Q: The site on this class-3/4 adenylyl/guanylyl cyclase from Nitrososphaera viennensis is a helical surface where greasy side chains lie among charged and polar ones. How can a minibinder cover the greasy ones without stranding the others away from water or a partner?

The target: MAISRSNAFLRKHDSQQLPLYVMFVDIVGSTKLSSELSPDLLSKLVTIYLQEVAYVIEHYGGYVLKYVGDAVLGYFPPEEKKNREEEEDGIDGNAASANNIVNCARSVVQVVKDGMNPVLEQESLPRISVKATADYGNNTIVRYGSDRRRSHIDIISLTMNLTAKMQNLTRPNHITIGNEFHSRLGPEMQANFSEVSIGRTKWKYHSLGASRPYKIFEDKYRS

The starting binder: MSAKEELKELKKEFKNSKLRHLSGAVFLFYAYIFSEDKSEEEKEKLFEKALKIYKKLYKKYGK

Predicted complex (target, then binder):
Amino acid sequence: MAISRSNAFLRKHDSQQLPLYVMFVDIVGSTKLSSELSPDLLSKLVTIYLQEVAYVIEHYGGYVLKYVGDAVLGYFPPEEKKNREEEEDGIDGNAASANNIVNCARSVVQVVKDGMNPVLEQESLPRISVKATADYGNNTIVRYGSDRRRSHIDIISLTMNLTAKMQNLTRPNHITIGNEFHSRLGPEMQANFSEVSIGRTKWKYHSLGASRPYKIFEDKYRS
Amino acid sequence: MSAKEELKELKKEFKNSKLRHLSGAVFLFYAYIFSEDKSEEEKEKLFEKALKIYKKLYKKYGK
Repeated sequence: MAISRSNAFLRKHDSQQLPLYVMFVDIVGSTKLSSELSPDLLSKLVTIYLQEVAYVIEHYGGYVLKYVGDAVLGYFPPEEKKNREEEEDGIDGNAASANNIVNCARSVVQVVKDGMNPVLEQESLPRISVKATADYGNNTIVRYGSDRRRSHIDIISLTMNLTAKMQNLTRPNHITIGNEFHSRLGPEMQANFSEVSIGRTKWKYHSLGASRPYKIFEDKYRS
Repeated sequence: MSAKEELKELKKEFKNSKLRHLSGAVFLFYAYIFSEDKSEEEKEKLFEKALKIYKKLYKKYGK
């Protein structure tokens, strides 16, 4: 099970702090689905959705931390710095990690748009959409249980909280990333994103000591 | 060849491609969700529906 892989990975780490990329994937229109589908069909549809999203995350080297309703919370450990000669092609290990995660989010959106929705449309069922948000930062590993090998493991962080809140500013079938994530992208991938212009009442977070709200960016690439 | 068998063969051709991510849900819906408690004749028609979508995905992304 995907959560078992996350637990195994986190249990092996000795530090309480771990820098991670984090990703939230949330379904749009789940209330409408709940009102229009039988409980049995709804359960099966959501199960397929969660399984396919988890599969994509794991295919791109991520871990599924947990499910929150129909949201999938995942994380990606950053790649270690590569050998110096490999940096001569203009991409270091951190940029390769951030770029890879954008491709993961794009694949998640595409699975819903081109994989699931054609089935739903063919069967005259409601279409769905998905929002992906991601950011980067330090995360605190929380362990609870009888000993380290058997403990339940979670992650808490400002990074996770911000990534969840970015969902409210993300359009259906779009990807939004925070500034810390954006700054780690390779230059070509950065160019695919545009800063989101937000009214002050919608997004009020800003870094400690900063006079401006924390920047978030939307993927403008269309595949 | 039955639609079910043709679908399984096309699924193999999608291996290790972005098409594998796109096609996985199609198979699960028609082979397991919509086919539950259906006759074999009804199941074959469901696999024909799945095959129709697979062929569109292959045409769009198969290269």

A: We can explore that by comparing each design with the baseline, the best design so far, on which its mutations are made. All structures and binding outcomes here are computed predictions, not measurements.

Q: What happens on mutating the binder's isoleucine 53 to methionine?

A: Ile53, in helix 3, rests against the target's Pro118, Val119 and Gln122. The mutation is a predicted loss. Methionine reaches the same residues, but the binder's Tyr30 and Lys49 lose their hydrogen bonds to Gln122, so the longer chain may unsettle its neighbours.

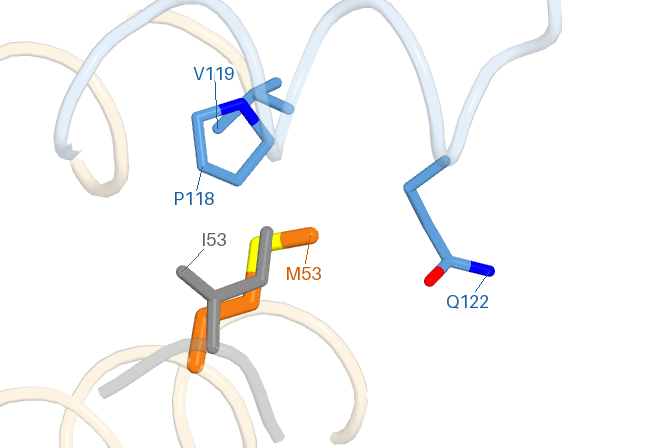
Isoleucine 53 to methionine, with the old side chain gray, the new one orange and target residues Pro118, Val119 and Gln122 blue. Dashes in these pictures mark polar contacts in a single prediction; the text counts only contacts that most of the models share.

Q: What about alanine 25 to serine, lysine 52 to methionine and leucine 57 to alanine together?

A: Ala25, in helix 2, grazes the target's Ile48, Glu52 and Met116. In helix 3, Lys52 brushes target Gln122 and Leu57 leans on target Asp114. This design scores far below the baseline. It has no reliable placement on the target, and the blame cannot be divided among the mutations.

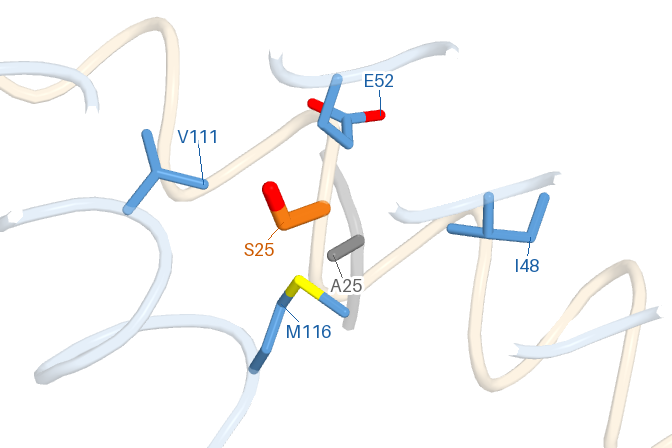
Alanine 25 to serine, beside target Ile48, Glu52, Val111 and Met116.

Q: And lysine 60 to histidine?

A: Lys60, in helix 3, only just reaches the target's Asp114. The mutation is expected to hurt. Histidine finds no lasting partner, and binder Phe29 loses touch with target Leu45. A long, positive side chain probably suits the nearby acid better.

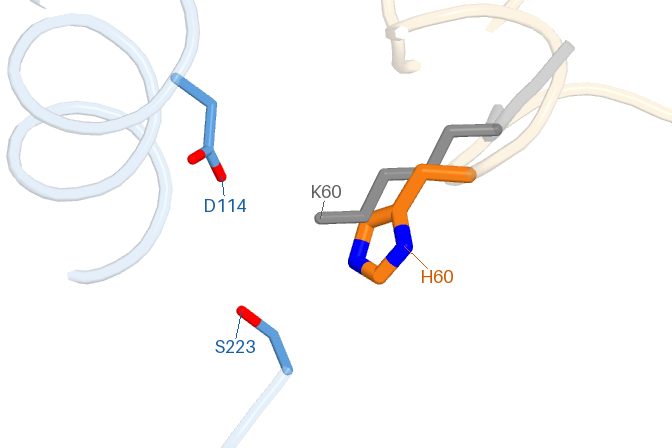
Lysine 60 to histidine, with target Asp114 and Ser223.

Q: How does glutamate 36 to arginine fare?

A: Glu36, in a loop, forms a salt bridge with the target's Lys44, though it also lies near the similarly charged Asp40. The predicted loss is large. Arginine puts a positive charge beside Lys44, likely turning attraction into repulsion.

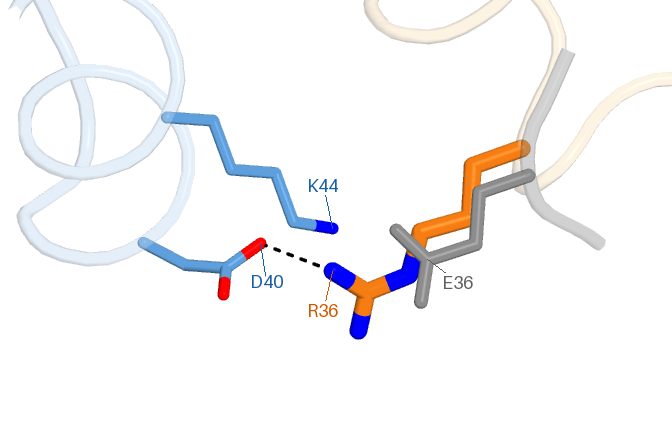
Glutamate 36 to arginine, near target Asp40 and Lys44.

Q: What does alanine 25 to isoleucine do?

A: The small Ala25 hardly reaches the target's Ile48, Glu52 and Met116. This is a predicted gain and becomes the baseline. Isoleucine presses against target Glu52, Val111 and Gly115, probably filling space that alanine leaves empty. The binder's Lys18 and His21 gain hydrogen bonds to target Gln110 and Glu52 respectively, while its Leu22 slips off Gln110 and Val111.

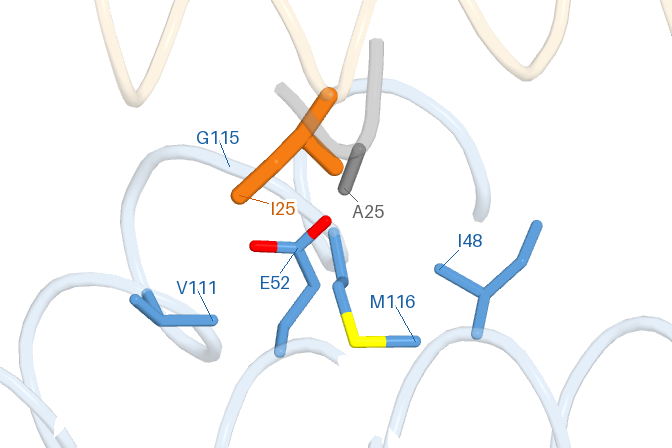
Alanine 25 to isoleucine, among target Ile48, Glu52, Val111, Gly115 and Met116.

Q: And leucine 57 to valine?

A: Leu57 lies against the target's Asp114. The design scores below the baseline. Valine scarcely meets Asp114, and the hydrogen bonds just gained by binder Lys18 and His21 disappear. It may be too short to support helix 3 here.

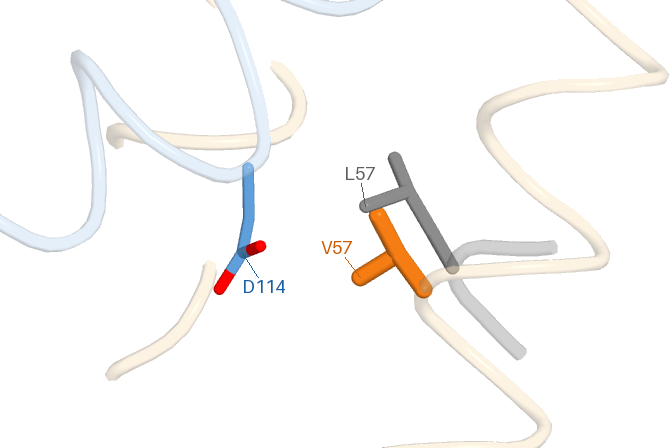
Leucine 57 to valine, next to target Asp114.

Q: What about leucine 22 to valine?

A: In this baseline Leu22, in helix 2, rests on the target's Asp114. The mutation is predicted to be helpful and is carried forward. Valine contacts target Gln110 and Val111 as well as Asp114. Binder His21 settles against target Val56 and His59, although binder Lys18 lets go of Gln110. The compact side chain may let the helix seat more snugly.

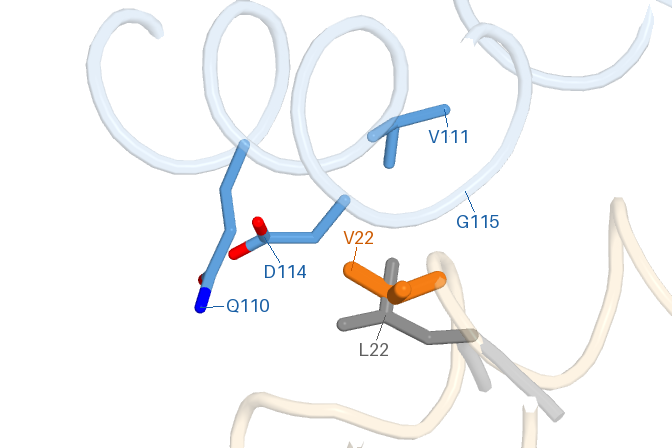
Leucine 22 to valine, with target Gln110, Val111, Asp114 and Gly115.

Q: How about isoleucine 53 to asparagine?

A: Ile53 still covers the target's Pro118, Val119 and Gln122. This is expected to hurt badly. Asparagine hydrogen-bonds to Gln122 but gives up the packing. Proline and valine side chains offer an amide no partner, and together with the methionine result, this suggests that both greasiness and shape matter here.

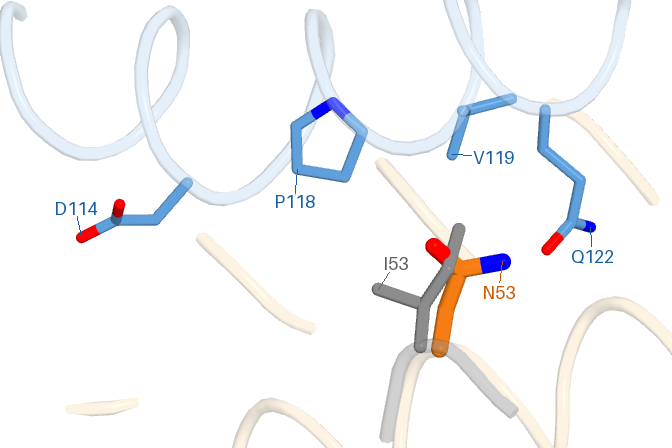
Isoleucine 53 to asparagine, beside target Asp114, Pro118, Val119 and Gln122.

Q: And arginine 20 to serine?

A: Arg20, in helix 2, lies against the target's His59. The mutation is predicted to be harmless but brings no gain, so the baseline keeps arginine. Serine makes no persistent contact, which suggests that this one contributes little.

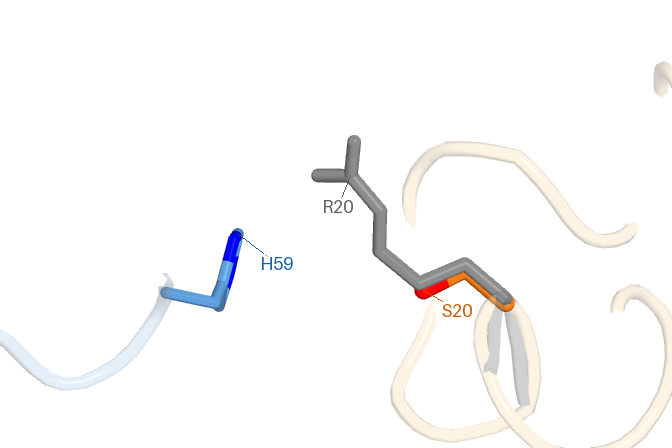
Arginine 20 to serine, near target His59.

Q: What does leucine 19 to isoleucine do?

A: Leu19, in a loop, skims the target's Gln110. The design scores about level with the baseline, which stays as it is. Isoleucine makes the same glancing contact, so branching probably matters little at this edge.

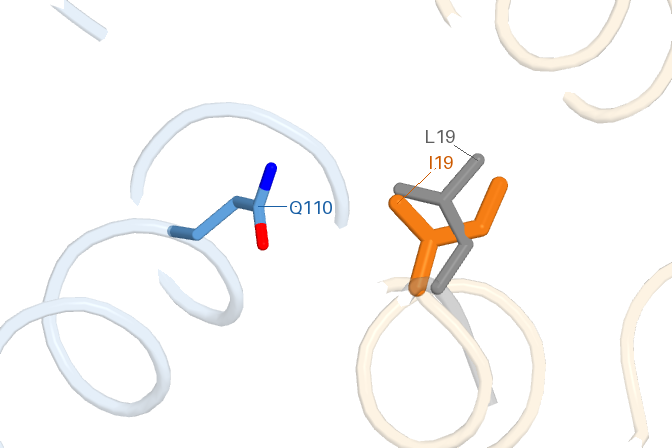
Leucine 19 to isoleucine, next to target Gln110.

Q: What about phenylalanine 34 to histidine?

A: Phe34, in helix 2, sits on the target's Val119 and Glu123. The mutation is predicted to be very harmful. No dependable bound arrangement emerges, so there are no new contacts to read. A smaller, more polar ring may be a poor cover for this partly greasy patch.

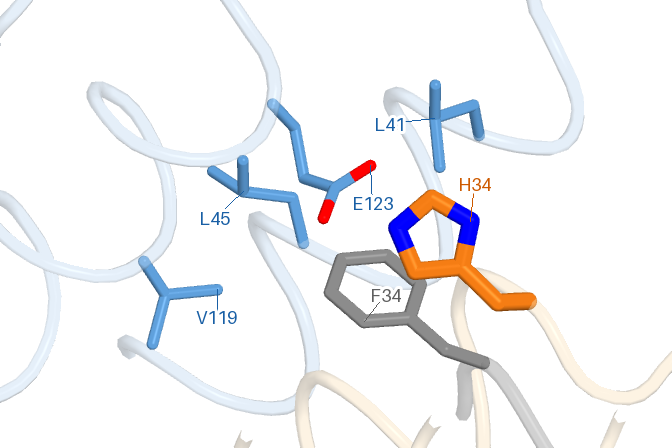
Phenylalanine 34 to histidine, among target Leu41, Leu45, Val119 and Glu123.

Q: How do valine 26 to leucine, isoleucine 33 to tryptophan and lysine 49 to tyrosine fare together?

A: In helix 2, Val26 meets the target's Gly115 and Val119, and Ile33 its Lys44 and Ile48. Lys49, in helix 3, has a backbone hydrogen bond with target Gln122 and a salt bridge with Glu123. The result is a large predicted loss, with the binder's position left uncertain. Crowding or the missing charge could be responsible, but neither is isolated.

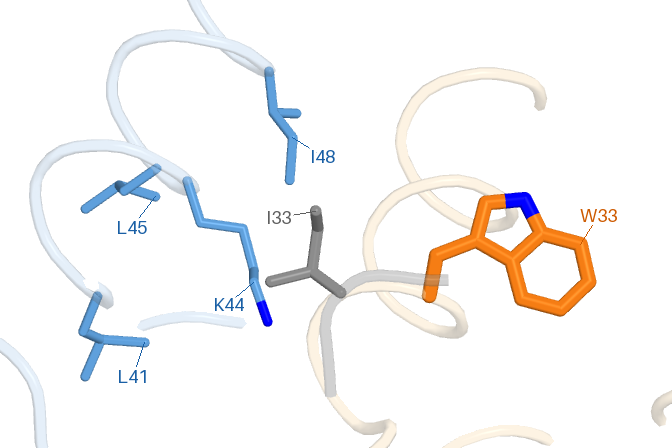
Isoleucine 33 to tryptophan, with target Leu41, Lys44, Leu45 and Ile48.

Q: And arginine 20 to threonine, tyrosine 30 to phenylalanine and leucine 57 to glutamate?

A: Arg20 touches the target's His59, and Leu57 now only grazes its Asp114. Tyr30, in helix 2, lies on target Val119 and Glu123 and hydrogen-bonds to Gln122 and Glu123. The design scores far below the baseline and cannot be placed with confidence. Removing the hydroxyl and putting an acid near Asp114 are both plausible causes.

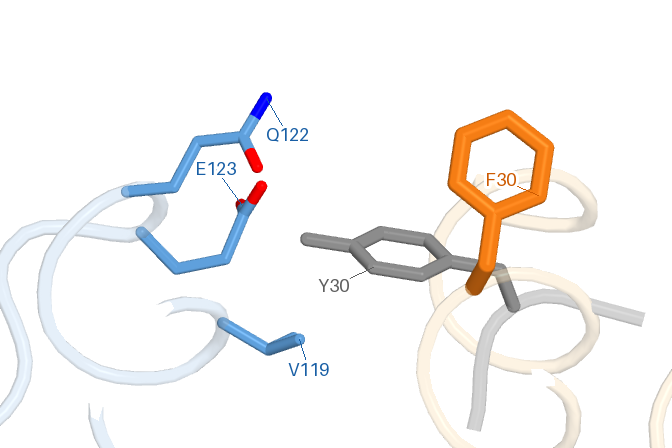
Tyrosine 30 to phenylalanine, beside target Val119, Gln122 and Glu123.

Q: What about isoleucine 25 to leucine, valine 26 to aspartate and lysine 52 to histidine?

A: Ile25 now nestles among the target's Ile48, Glu52, Val111, Gly115 and Met116. Val26 covers target Gly115 and Val119, and binder Lys52 brushes target Gln122. The combination is expected to hurt greatly, and it yields no trustworthy complex. Burying aspartate's charge would probably be costly, though the other mutations may contribute.

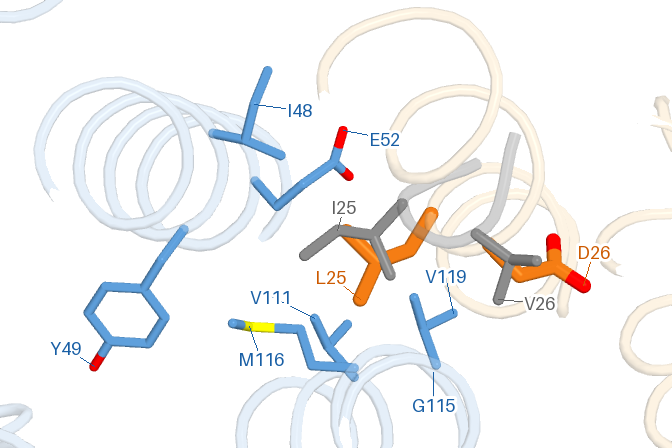
Isoleucine 25 to leucine and valine 26 to aspartate, with target residues including Ile48, Val111, Gly115, Met116 and Val119.

Q: How about glycine 24 to serine, leucine 28 to asparagine and phenylalanine 47 to tyrosine?

A: Leu28, in helix 2, rests on the target's Ile48, while Gly24 in that helix and Phe47 in helix 3 have no regular target partner. The design scores above the baseline and replaces it. Ser24 hydrogen-bonds to target Glu52, Asn28 keeps the Ile48 contact, and Tyr47 stays out of steady contact. The new bond may explain the gain, as may replacing a flexible glycine in a helix, but no single mutation can be credited.

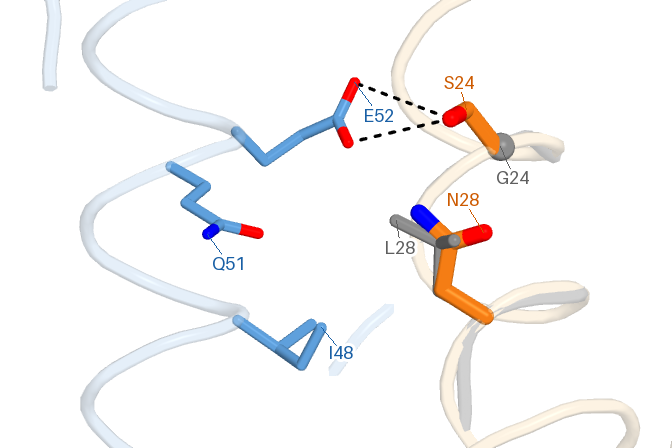
Leucine 28 to asparagine and glycine 24 to serine, near target Ile48, Gln51 and Glu52.

Q: And isoleucine 25 to leucine, tyrosine 30 to phenylalanine and isoleucine 53 to histidine?

A: Ile25 spans the target from Ile48 to Val111, Tyr30 hydrogen-bonds to its Gln122 and Glu123, and Ile53 covers its Pro118, Val119 and Gln122. The predicted loss is large. Leu25 loses Ile48, Phe30 keeps only Val119, and His53 only Pro118. A salt bridge from binder Lys60 to target Asp114 also goes. Contacts thin at every mutated position, so the cost may be shared.

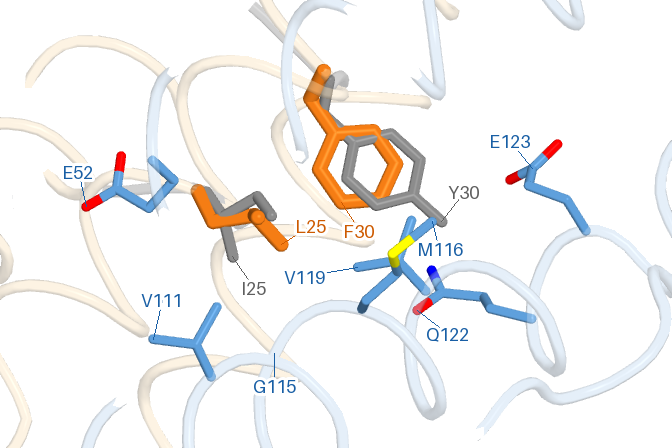
Isoleucine 25 to leucine and tyrosine 30 to phenylalanine, with target residues including Glu52, Val111, Val119, Gln122 and Glu123.

Q: What about phenylalanine 34 to methionine, glutamate 36 to glutamine and isoleucine 53 to tyrosine?

A: Phe34 now contacts the target's Leu41, Leu45, Val119 and Glu123, Glu36 pairs with its Lys44, and Ile53 covers the patch around its Pro118. These mutations are predicted to be very harmful. Met34 retains only Glu123, Gln36 trades the salt bridge for a hydrogen bond, and Tyr53 leaves Val119 and Gln122 while hydrogen-bonding to the backbone of target Asp114. Binder Phe29 also shifts off target Ile48 and Met116. The new contacts apparently cannot repay the combined losses.

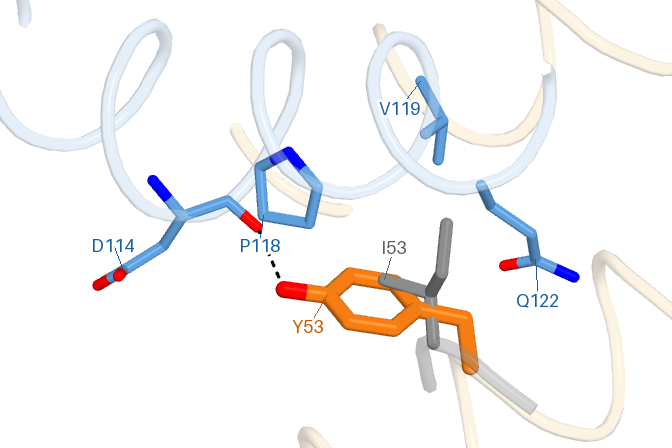
Isoleucine 53 to tyrosine, beside target Asp114, Pro118, Val119 and Gln122.

Q: Which design is best overall?

A: It carries alanine 25 to isoleucine, leucine 22 to valine, glycine 24 to serine, leucine 28 to asparagine and phenylalanine 47 to tyrosine. It scores far above the start, and its interface is predicted with confidence.

Its sequence: MSAKEELKELKKEFKNSKLRHVSSIVFNFYAYIFSEDKSEEEKEKLYEKALKIYKKLYKKYGK

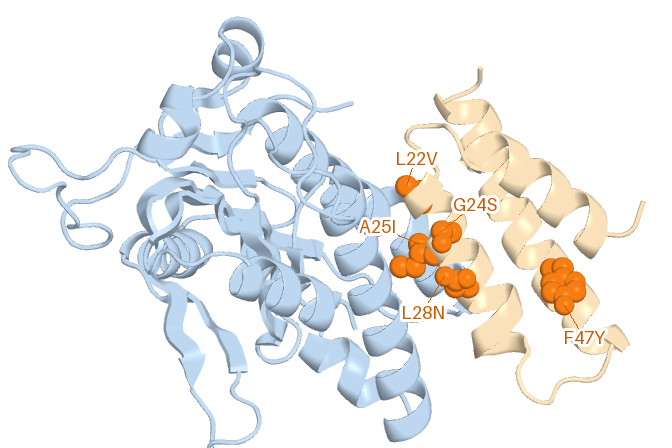
The final complex, with the target pale blue, the binder pale orange and side chains that differ from the start as orange spheres.

Q: So what does this target want from a binder?

A: The predictions favor a closely fitted, greasy face on binder helix 2: compact Val22, space-filling Ile25, and Val26, Phe29, Ile33 and a large aromatic Phe34. Together these cover the target's Leu41, Leu45, Ile48, Val111, Met116 and Val119. From helix 3, a branched, nonpolar Ile53 suits target Pro118 and Val119, and leucine is preferred to valine at binder position 57.

Around that core, the favored design supplies polar partners: His21 and Ser24 for the target's Glu52, acidic Glu36 for its Lys44, Tyr30 and Lys49 for its Gln122 and Glu123, and Lys60 and Tyr61 for its Asp114. Several of these roles, in core and rim alike, rest on modelled contacts without an isolating mutation.

Binder positions 19 and 20 look tolerant. The predictions argue against a positive charge at 36, histidine in place of lysine at 60, and polar replacements at 34 or 53, even when, as at 53, they bring a new hydrogen bond.